Minibinder substitutions against an HTH hxlR-type domain-containing protein

The target was an HTH hxlR-type domain-containing protein from Pseudomonadota.

Target sequence: MKRKSFDKMQCPIARSLERVGEWWTILILRDAMNGLRKFDDFQSNLGISPTILSKRLSSLVEDGFLERHRYGEHPARAEYHLTDRGWAFQSVIASFVAFGNSQFAPEGLATVVVNRETGQSVNVKVVDERTGEPITSPKYYMAPGPVASKKMKAQLAAAPSNGRGMRGEGCGD

Starting binder sequence: GKTEDDLFEAQYIELAEKLEEIAEEKGASQEQTMKISTLFKKFYDKAAASGKSLEEVRKVAEKYILYLIFVYLN

Co-folded model of the target and the binder:
């Protein structure tokens, strides 16, 4: 059976996963943000097969996250540079760093996010841009947007109040 | 629009996947597959840089695939 495409789903998470849902893809974007540009540098840092790496880089170029910049006269000397779309993924990468450090770093912090202007490491969180408040339950929840289909509205309908705990809406307390 | 670089990249991926499919069918280890895939990438890049047309590069790359299978997966 063919793999289901998420591209036709309205869910923005599913649409994002269609493009970056391969776990090598996120690591490649991390390394591009850290300044890696050349195929051999990506391959060496990740230990990824050249076939898989070429497929992921090609997809990232096709999806508009990277641009391929040739230096010299032949294809083997291409560099991969982040586009504006590619850089827009940086906040997702920073959130992965924060989550990984909080949940999966028993030995301490191997990677931190630093403000280049101050030189200080920072704690990363997702906030409501109007209030500065962290996006946390139960105050914040997902709801249908202006163009939500009937299917999207049904999927996001408030959970029934009784008999089922709702994650993030005060269930259990 | 596709560029010349896009066409060579697509051809490389097609042939590299074919090589890896054959390696899997012959029971190659991950180490063997990584080795032949790395050799193929280096060969393909050199061939693509030589001034050969897309079609000429395919011909020499397909011959090299047969060589890699014979030498490393026997």
């Amino acid at each position: 059976m063919k793999r289901k495409s998420f591209d036709k789903m309205q869910c923005p998470i599913a649409r994002s996963l269609e493009r970056v849902g391969e776990w090598w893809t996120i690591l490649i974007l991390r390394d591009a943000m850290n300044g890696l540009r050349k195929f051999d540098d990506f391959q060496s840092n990740l230990g990824i097969s050249p076939t898989i790496l070429s497929k992921r880089l090609s997809s990232l170029v096709e999806d508009g996250f990277l641009e391929r910049h040739r230096y010299g006269e032949h294809p083997a000397r291409a560099e991969y540079h982040l586009t504006d779309r590619g850089w827009a993924f940086q906040s997702v990468i920073a959130s992965f760093v924060a989550f990984g450090n909080s949940q999966f770093a028993p030995e301490g912090l191997a990677t931190v996010v630093v403000n280049r202007e101050t030189g200080q490491s920072v704690n990363v969180k997702v906030v409501d841009e109007r209030t500065g408040e962290p996006i946390t339950s139960p105050k914040y929840y997902m709801a249908p947007g202006p163009v939500a289909s009937k299917k999207m509205k049904a999927q996001l309908a408030a959970a029934p109040s009784n008999g089922r705990g709702m994650r993030g809406e005060g269930c259990g307390d | 629009g596709k560029t010349e670089d896009d066409l060579f990249e697509a051809q490389y991926i097609e042939l590299a996947e074919k090589l890896e499919e054959i390696a899997e069918e012959k029971g190659a280890s991950q180490e063997q597959t990584m080795k032949i895939s790395t050799l193929f990438k280096k060969f393909y890049d050199k061939a693509a840089a030589s001034g050969k047309s897309l079609e000429e590069v395919r011909k020499v790359a397909e011959k090299y695939i047969l060589y890699l299978i014979f030498v490393y997966l026997n």

All structures and outcomes here were computed, and none was measured in an assay.

The first mutant combined Ile13Leu, Met34Asn and Ala48Ser on the starting binder, which served as the template (the best design so far). Ile13 had rested against target Ser54 and Lys55, Met34 against target Ser49, and Ala48 had grazed target Pro75. Predicted affinity fell sharply. The mutant could not be placed reliably on the target. Reshaping Ile13 or making position 34 polar may have spoiled the fit, but neither was tested alone.

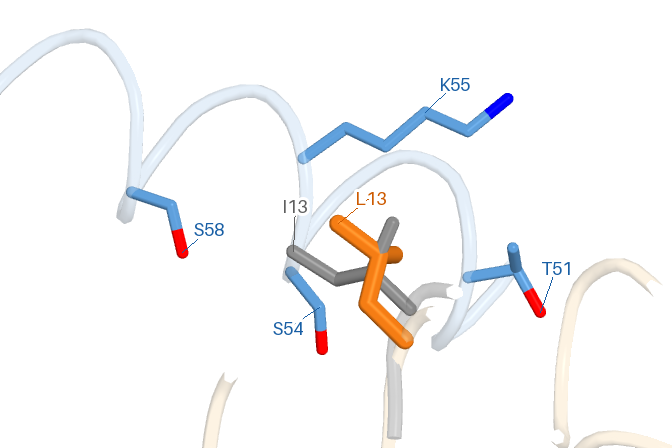
Ile13Leu beside target Thr51, Ser54, Lys55 and Ser58, with the old side chain gray, the new one orange and target residues blue. Here and below, any dashes link polar atoms that lie close in one sampled model; some don't hold up in repeat predictions, and the text doesn't count them.

Tyr12Arg replaced an aromatic ring on binder helix 1 that lay against target Ser54. The result was a large fall in predicted affinity, and no dependable binding arrangement emerged. A flexible cation was probably a poor substitute for a flat ring on this lysine-bearing target helix.

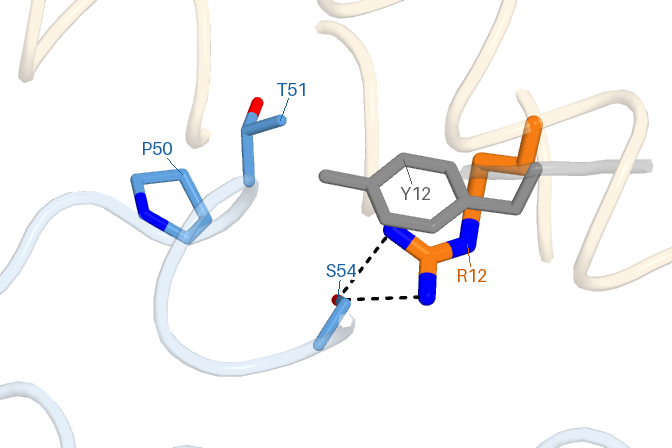
Tyr12Arg with target Pro50, Thr51 and Ser54.

Glu20Asp shortened a helix 1 side chain that touched and hydrogen-bonded to target Thr51. Predicted affinity rose, and this mutant became the template. Asp20 made the same contacts, so they did not explain the gain. Perhaps the shorter acid gave up less freedom in forming the bond.

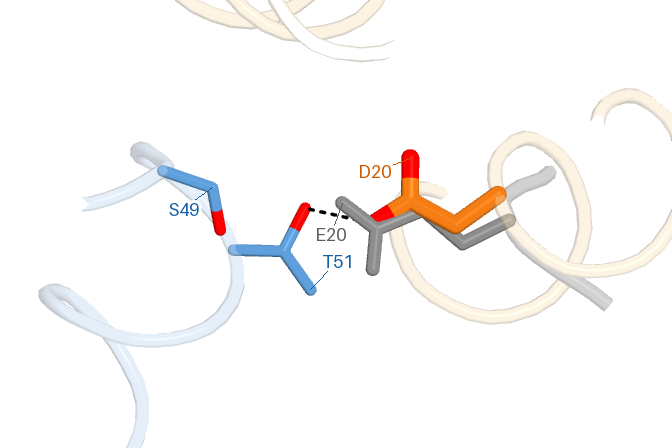
Glu20Asp with target Ser49 and Thr51.

Glu17Arg reversed the charge of a helix 1 residue that lay along target Lys55 and formed a salt bridge with it. Predicted affinity fell. Arg17 sat close to the lysine, so repulsion had likely replaced attraction.

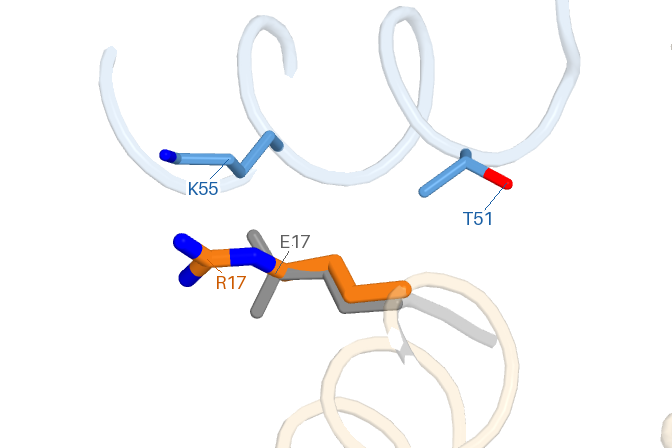
Glu17Arg with target Thr51 and Lys55.

The next mutant carried Thr38Asn and Phe40Leu in helix 2 and Ile69Val in helix 3. Only Thr38 had steadily contacted the target, through a hydrogen bond to Gln43. The combination lowered predicted affinity. Asn38 kept that bond and added contact with target Pro50, while the other two positions stayed off the interface. Their smaller side chains may have loosened the binder's own packing.

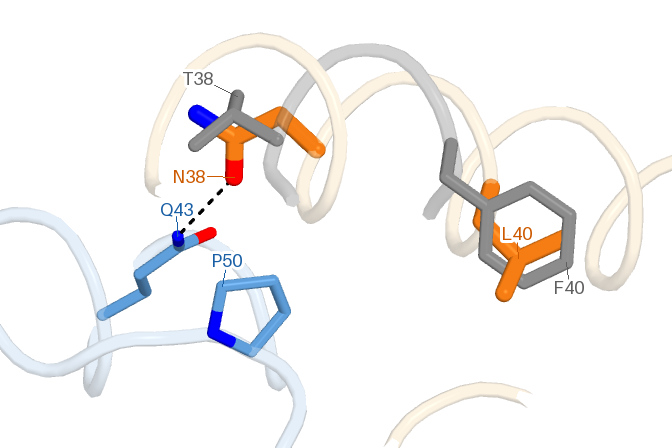
Thr38Asn and Phe40Leu with target Gln43 and Pro50.

Ala16Gly, Lys46Glu and Ala48Val were tried together. Ala16 had sat against target Thr51, Ala48 had brushed target Pro75, and Lys46 had no lasting partner on the target. Predicted affinity held steady, and the template was kept. Val48 pressed against Pro75, Glu46 stayed clear, and Gly16 and Asp20 lost packing against Thr51. Binder Tyr12 gained contact with target Pro50 and Thr51, including a hydrogen bond to the Thr51 backbone. Gains and losses may have cancelled.

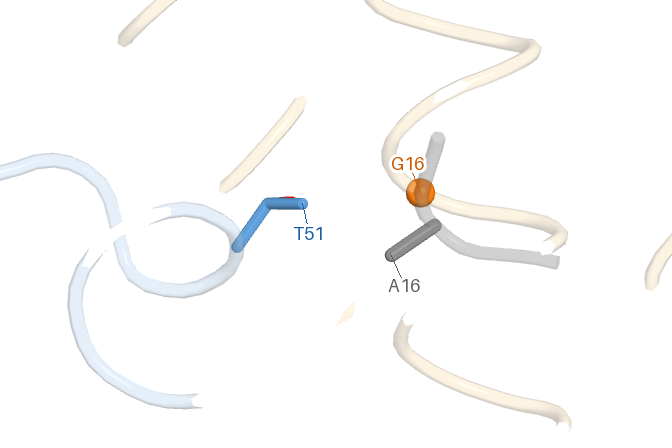
Ala16Gly with target Thr51.

Another mutant paired Ala16Gly with Glu9Ile and Ala10Asp, all in helix 1. In the template, Glu9 only skimmed target Ser54, Ser58 and Arg68, Ala10 made no steady contact, and Ala16 met target Thr51. Predicted affinity rose, and all three substitutions were carried forward. Ile9 nestled against target Arg68 and Pro75, and Asp10 just reached Ser58. Gly16 hardly touched Thr51, and Tyr12 gained the same contacts as before, suggesting that glycine made room for it. Binder Glu17 and Asp20 lost packing against Lys55 and Thr51, respectively. Ile9's nonpolar contact was a plausible source of the gain, though it was not isolated.

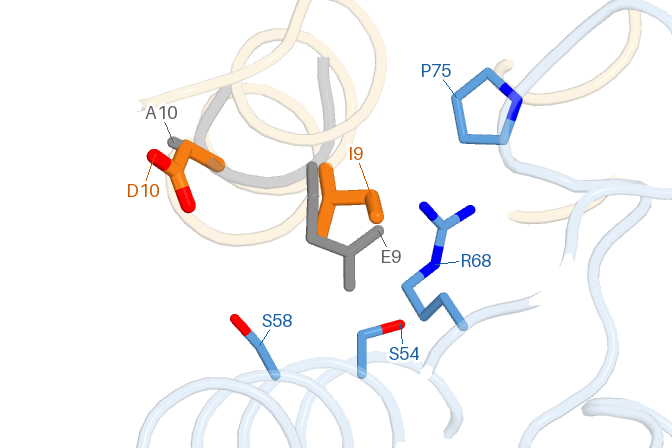
Glu9Ile and Ala10Asp with target Ser54, Ser58, Arg68 and Pro75.

Asp5Lys altered a helix 1 residue that formed salt bridges with target Arg68 and Arg70 and touched Pro75. Predicted affinity dropped. Lys5 merely leaned on Arg70, and binder Thr38 lost its bond to target Gln43. Binder Asp6 took over the salt bridges, but this apparently did not make up for placing a cation beside the arginines.

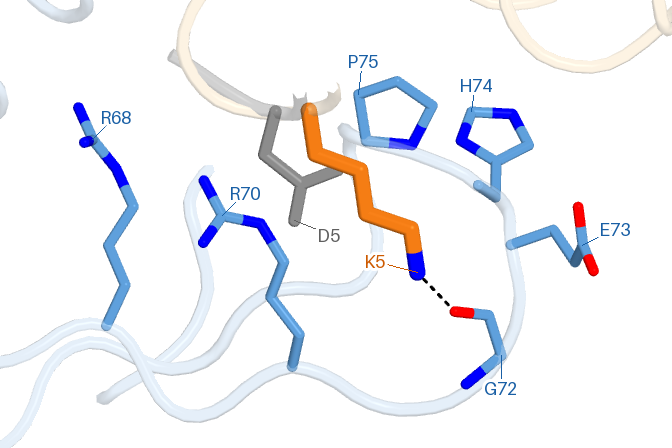
Asp5Lys with target Arg68, Arg70, His74 and Pro75.

Asp20Thr removed the carboxylate that hydrogen-bonded to target Thr51. Predicted affinity was essentially unchanged, so Asp20 stayed. Thr20 scarcely reached Thr51, and binder Glu17 and Thr38 lost their contacts with target Thr51 and Gln43, respectively. A new hydrogen bond from binder Tyr12 to Thr51 may have compensated.

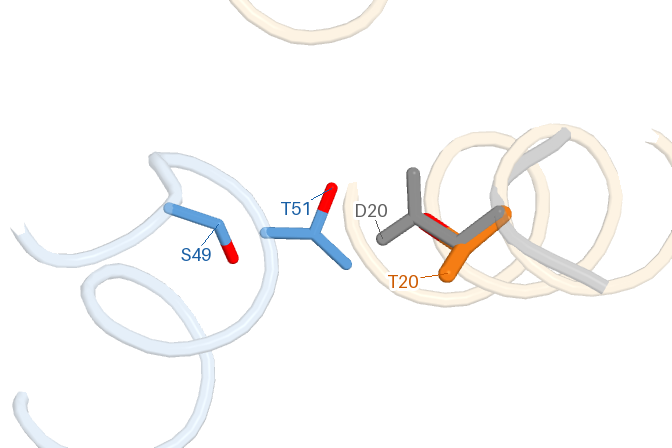
Asp20Thr with target Ser49 and Thr51.

Ala48Ile enlarged a helix 2 residue that had a backbone hydrogen bond with target His74. Predicted affinity stayed level, and the substitution was not kept. Ile48 instead lay against target Pro75 and Ala76, seemingly an even trade of the bond for nonpolar contact.

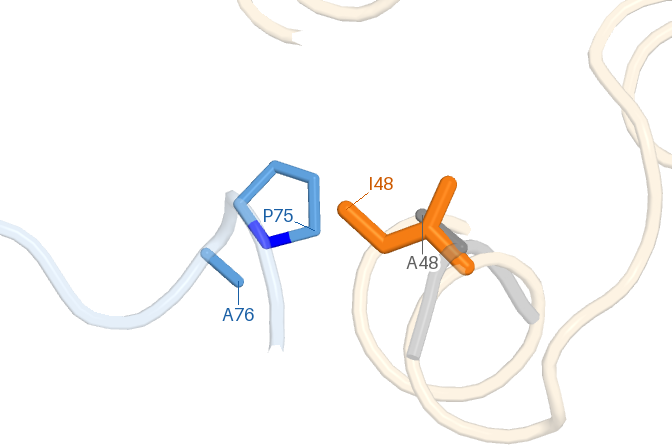
Ala48Ile with target Pro75 and Ala76.

Asp20Asn, Met34Val and Thr38Trp came as a set. Asp20 and Thr38 had hydrogen-bonded to target Thr51 and Gln43, respectively, and Met34 had covered target Ile48 and Ser49. Predicted affinity declined. Both bonds disappeared, although Trp38 lay against Gln43 and Pro50, and Val34 no longer reached the target. Binder Glu17 left Thr51, and the salt bridge to target Arg68 passed from Asp5 to Asp6. Since Asp20Thr had been tolerated, the helix 2 substitutions were the likelier cause.

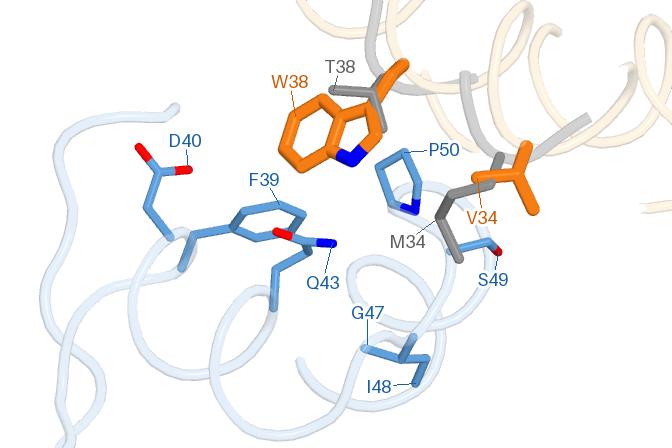
Thr38Trp and Met34Val with target Phe39, Gln43, Ile48, Ser49 and Pro50.

Phe8Tyr added a hydroxyl to a helix 1 ring that grazed target Pro75. There was no clear change in predicted affinity, and the template stood. Tyr8 made no steady contact, which suggested a peripheral position. Binder Asp5 lost its link to target Arg68, and Thr38 its link to Gln43, without evident cost.

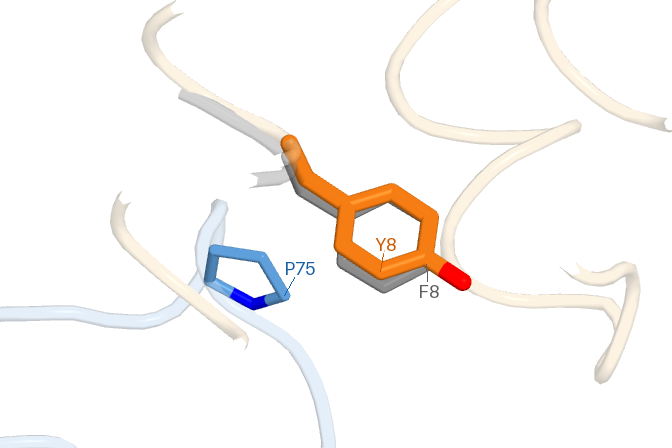
Phe8Tyr with target Pro75.

A further mutant combined Ile13Val, Gly16Arg and Ala49Arg. Ile13 had contacted target Ser54 and Lys55, Gly16 had lain just beside target Thr51, and Ala49 had sat against target His74. Predicted affinity fell steeply. The modelled complex was too uncertain to give contacts. Arginines in place of such small residues may have crowded the interface, and trimming Ile13 could have contributed.

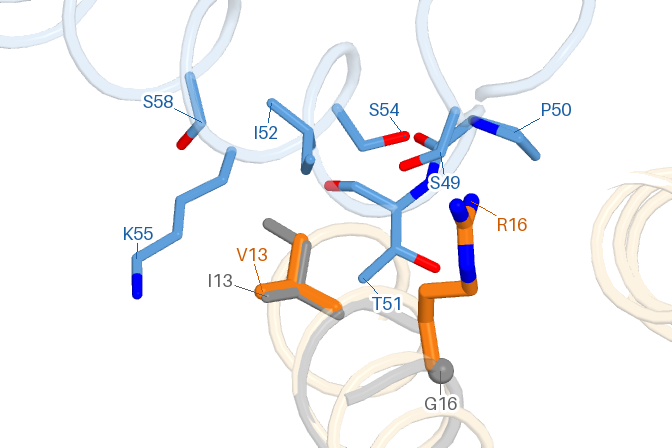
Ile13Val and Gly16Arg, laid onto the template's pose, with target Pro50, Thr51, Ser54 and Lys55.

Phe8Leu, Asp45Glu and Ala48Gln changed residues facing a target loop. Phe8 had brushed its Pro75, Asp45 had touched its Ala76, and Ala48 had a backbone hydrogen bond with its His74. Predicted affinity went down. None of the new residues held a steady contact, binder Glu17 and Asp20 lost their hold on target Thr51, and Asp6 replaced Asp5 at target Arg68. The longer polar side chains may have fitted the loop poorly.

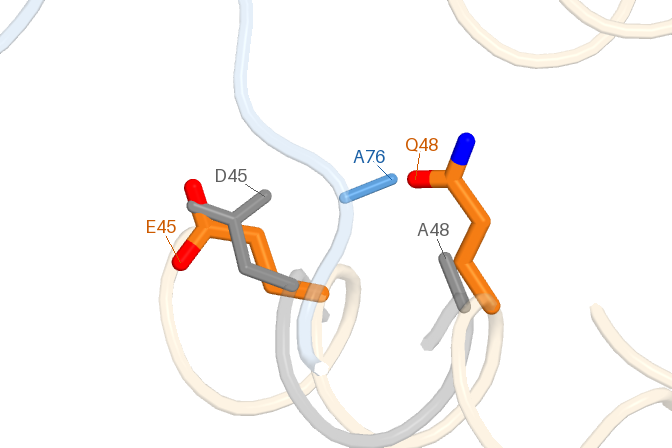
Asp45Glu and Ala48Gln with target Ala76.

Asp5Glu and Glu17Asp were combined with Phe8Leu. Asp5 had bridged target Arg68 and Arg70, and like Phe8 it had touched Pro75, while Glu17 had met target Thr51 and paired with Lys55. Predicted affinity fell. Glu5 kept only the Arg70 salt bridge and Asp17 only the Lys55 one. Leu8 had no lasting contact, and binder Asp45 left target Ala76. Side-chain length probably mattered as well as charge, though a cost from Leu8 could not be excluded.

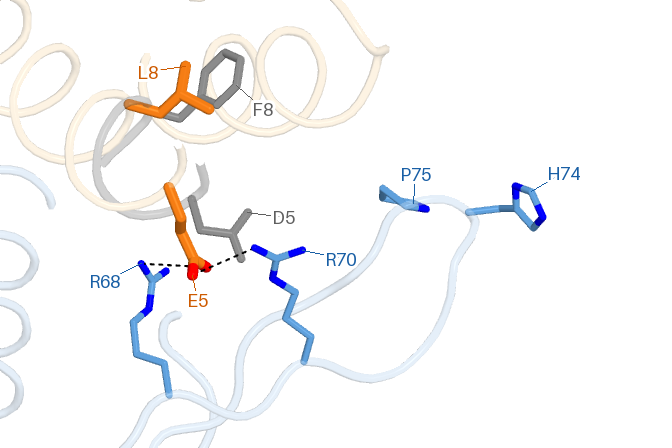
Asp5Glu and Phe8Leu with target Arg68, Arg70, His74 and Pro75.

The best design carried Glu9Ile, Ala10Asp, Ala16Gly and Glu20Asp. Its predicted affinity was far above that of the starting binder, and its interface was modelled with confidence.

Final binder sequence: GKTEDDLFIDQYIELGEKLDEIAEEKGASQEQTMKISTLFKKFYDKAAASGKSLEEVRKVAEKYILYLIFVYLN

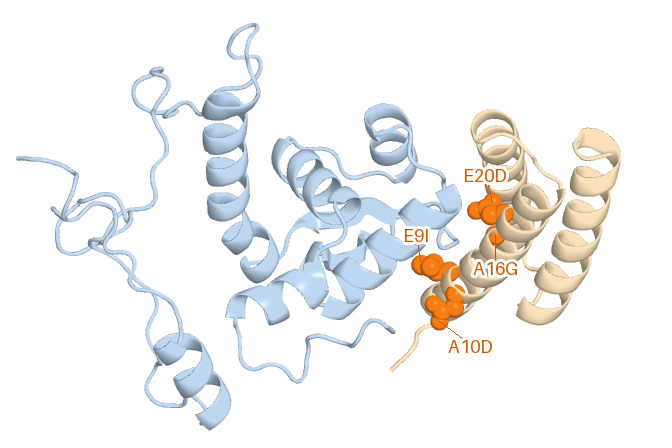
The final complex, with the target pale blue, the binder pale orange and the side chains that differ from the start as orange spheres.

Against this target, the predictions favored acids on binder helix 1 facing the basic residues, with Asp5 at target Arg68 and Arg70 and Glu17 at Lys55. Between them, they favored a nonpolar Ile9 against target Arg68 and Pro75, an aromatic Tyr12 over Pro50, Thr51 and Ser54, Ile13 against Ser54 and Lys55, and a small residue at position 16. Near target Thr51, a short Asp or Thr served at position 20.

On helix 2, the favored design kept Met34 on target Ile48 and Ser49, Ser37 and Lys41 around Pro50, Thr38 at Gln43, and compact Asp45, Ala48 and Ala49 along the His74 to Ala76 loop, although position 48 also accepted Ile. Much of this helix 2 evidence came from combined substitutions, and Ser37 and Lys41 were never varied. The clearest thing to avoid was positive charge at binder positions 5, 12 and 17, with weaker evidence against replacing Ile13 or Met34 and against bulk at positions 16 and 49.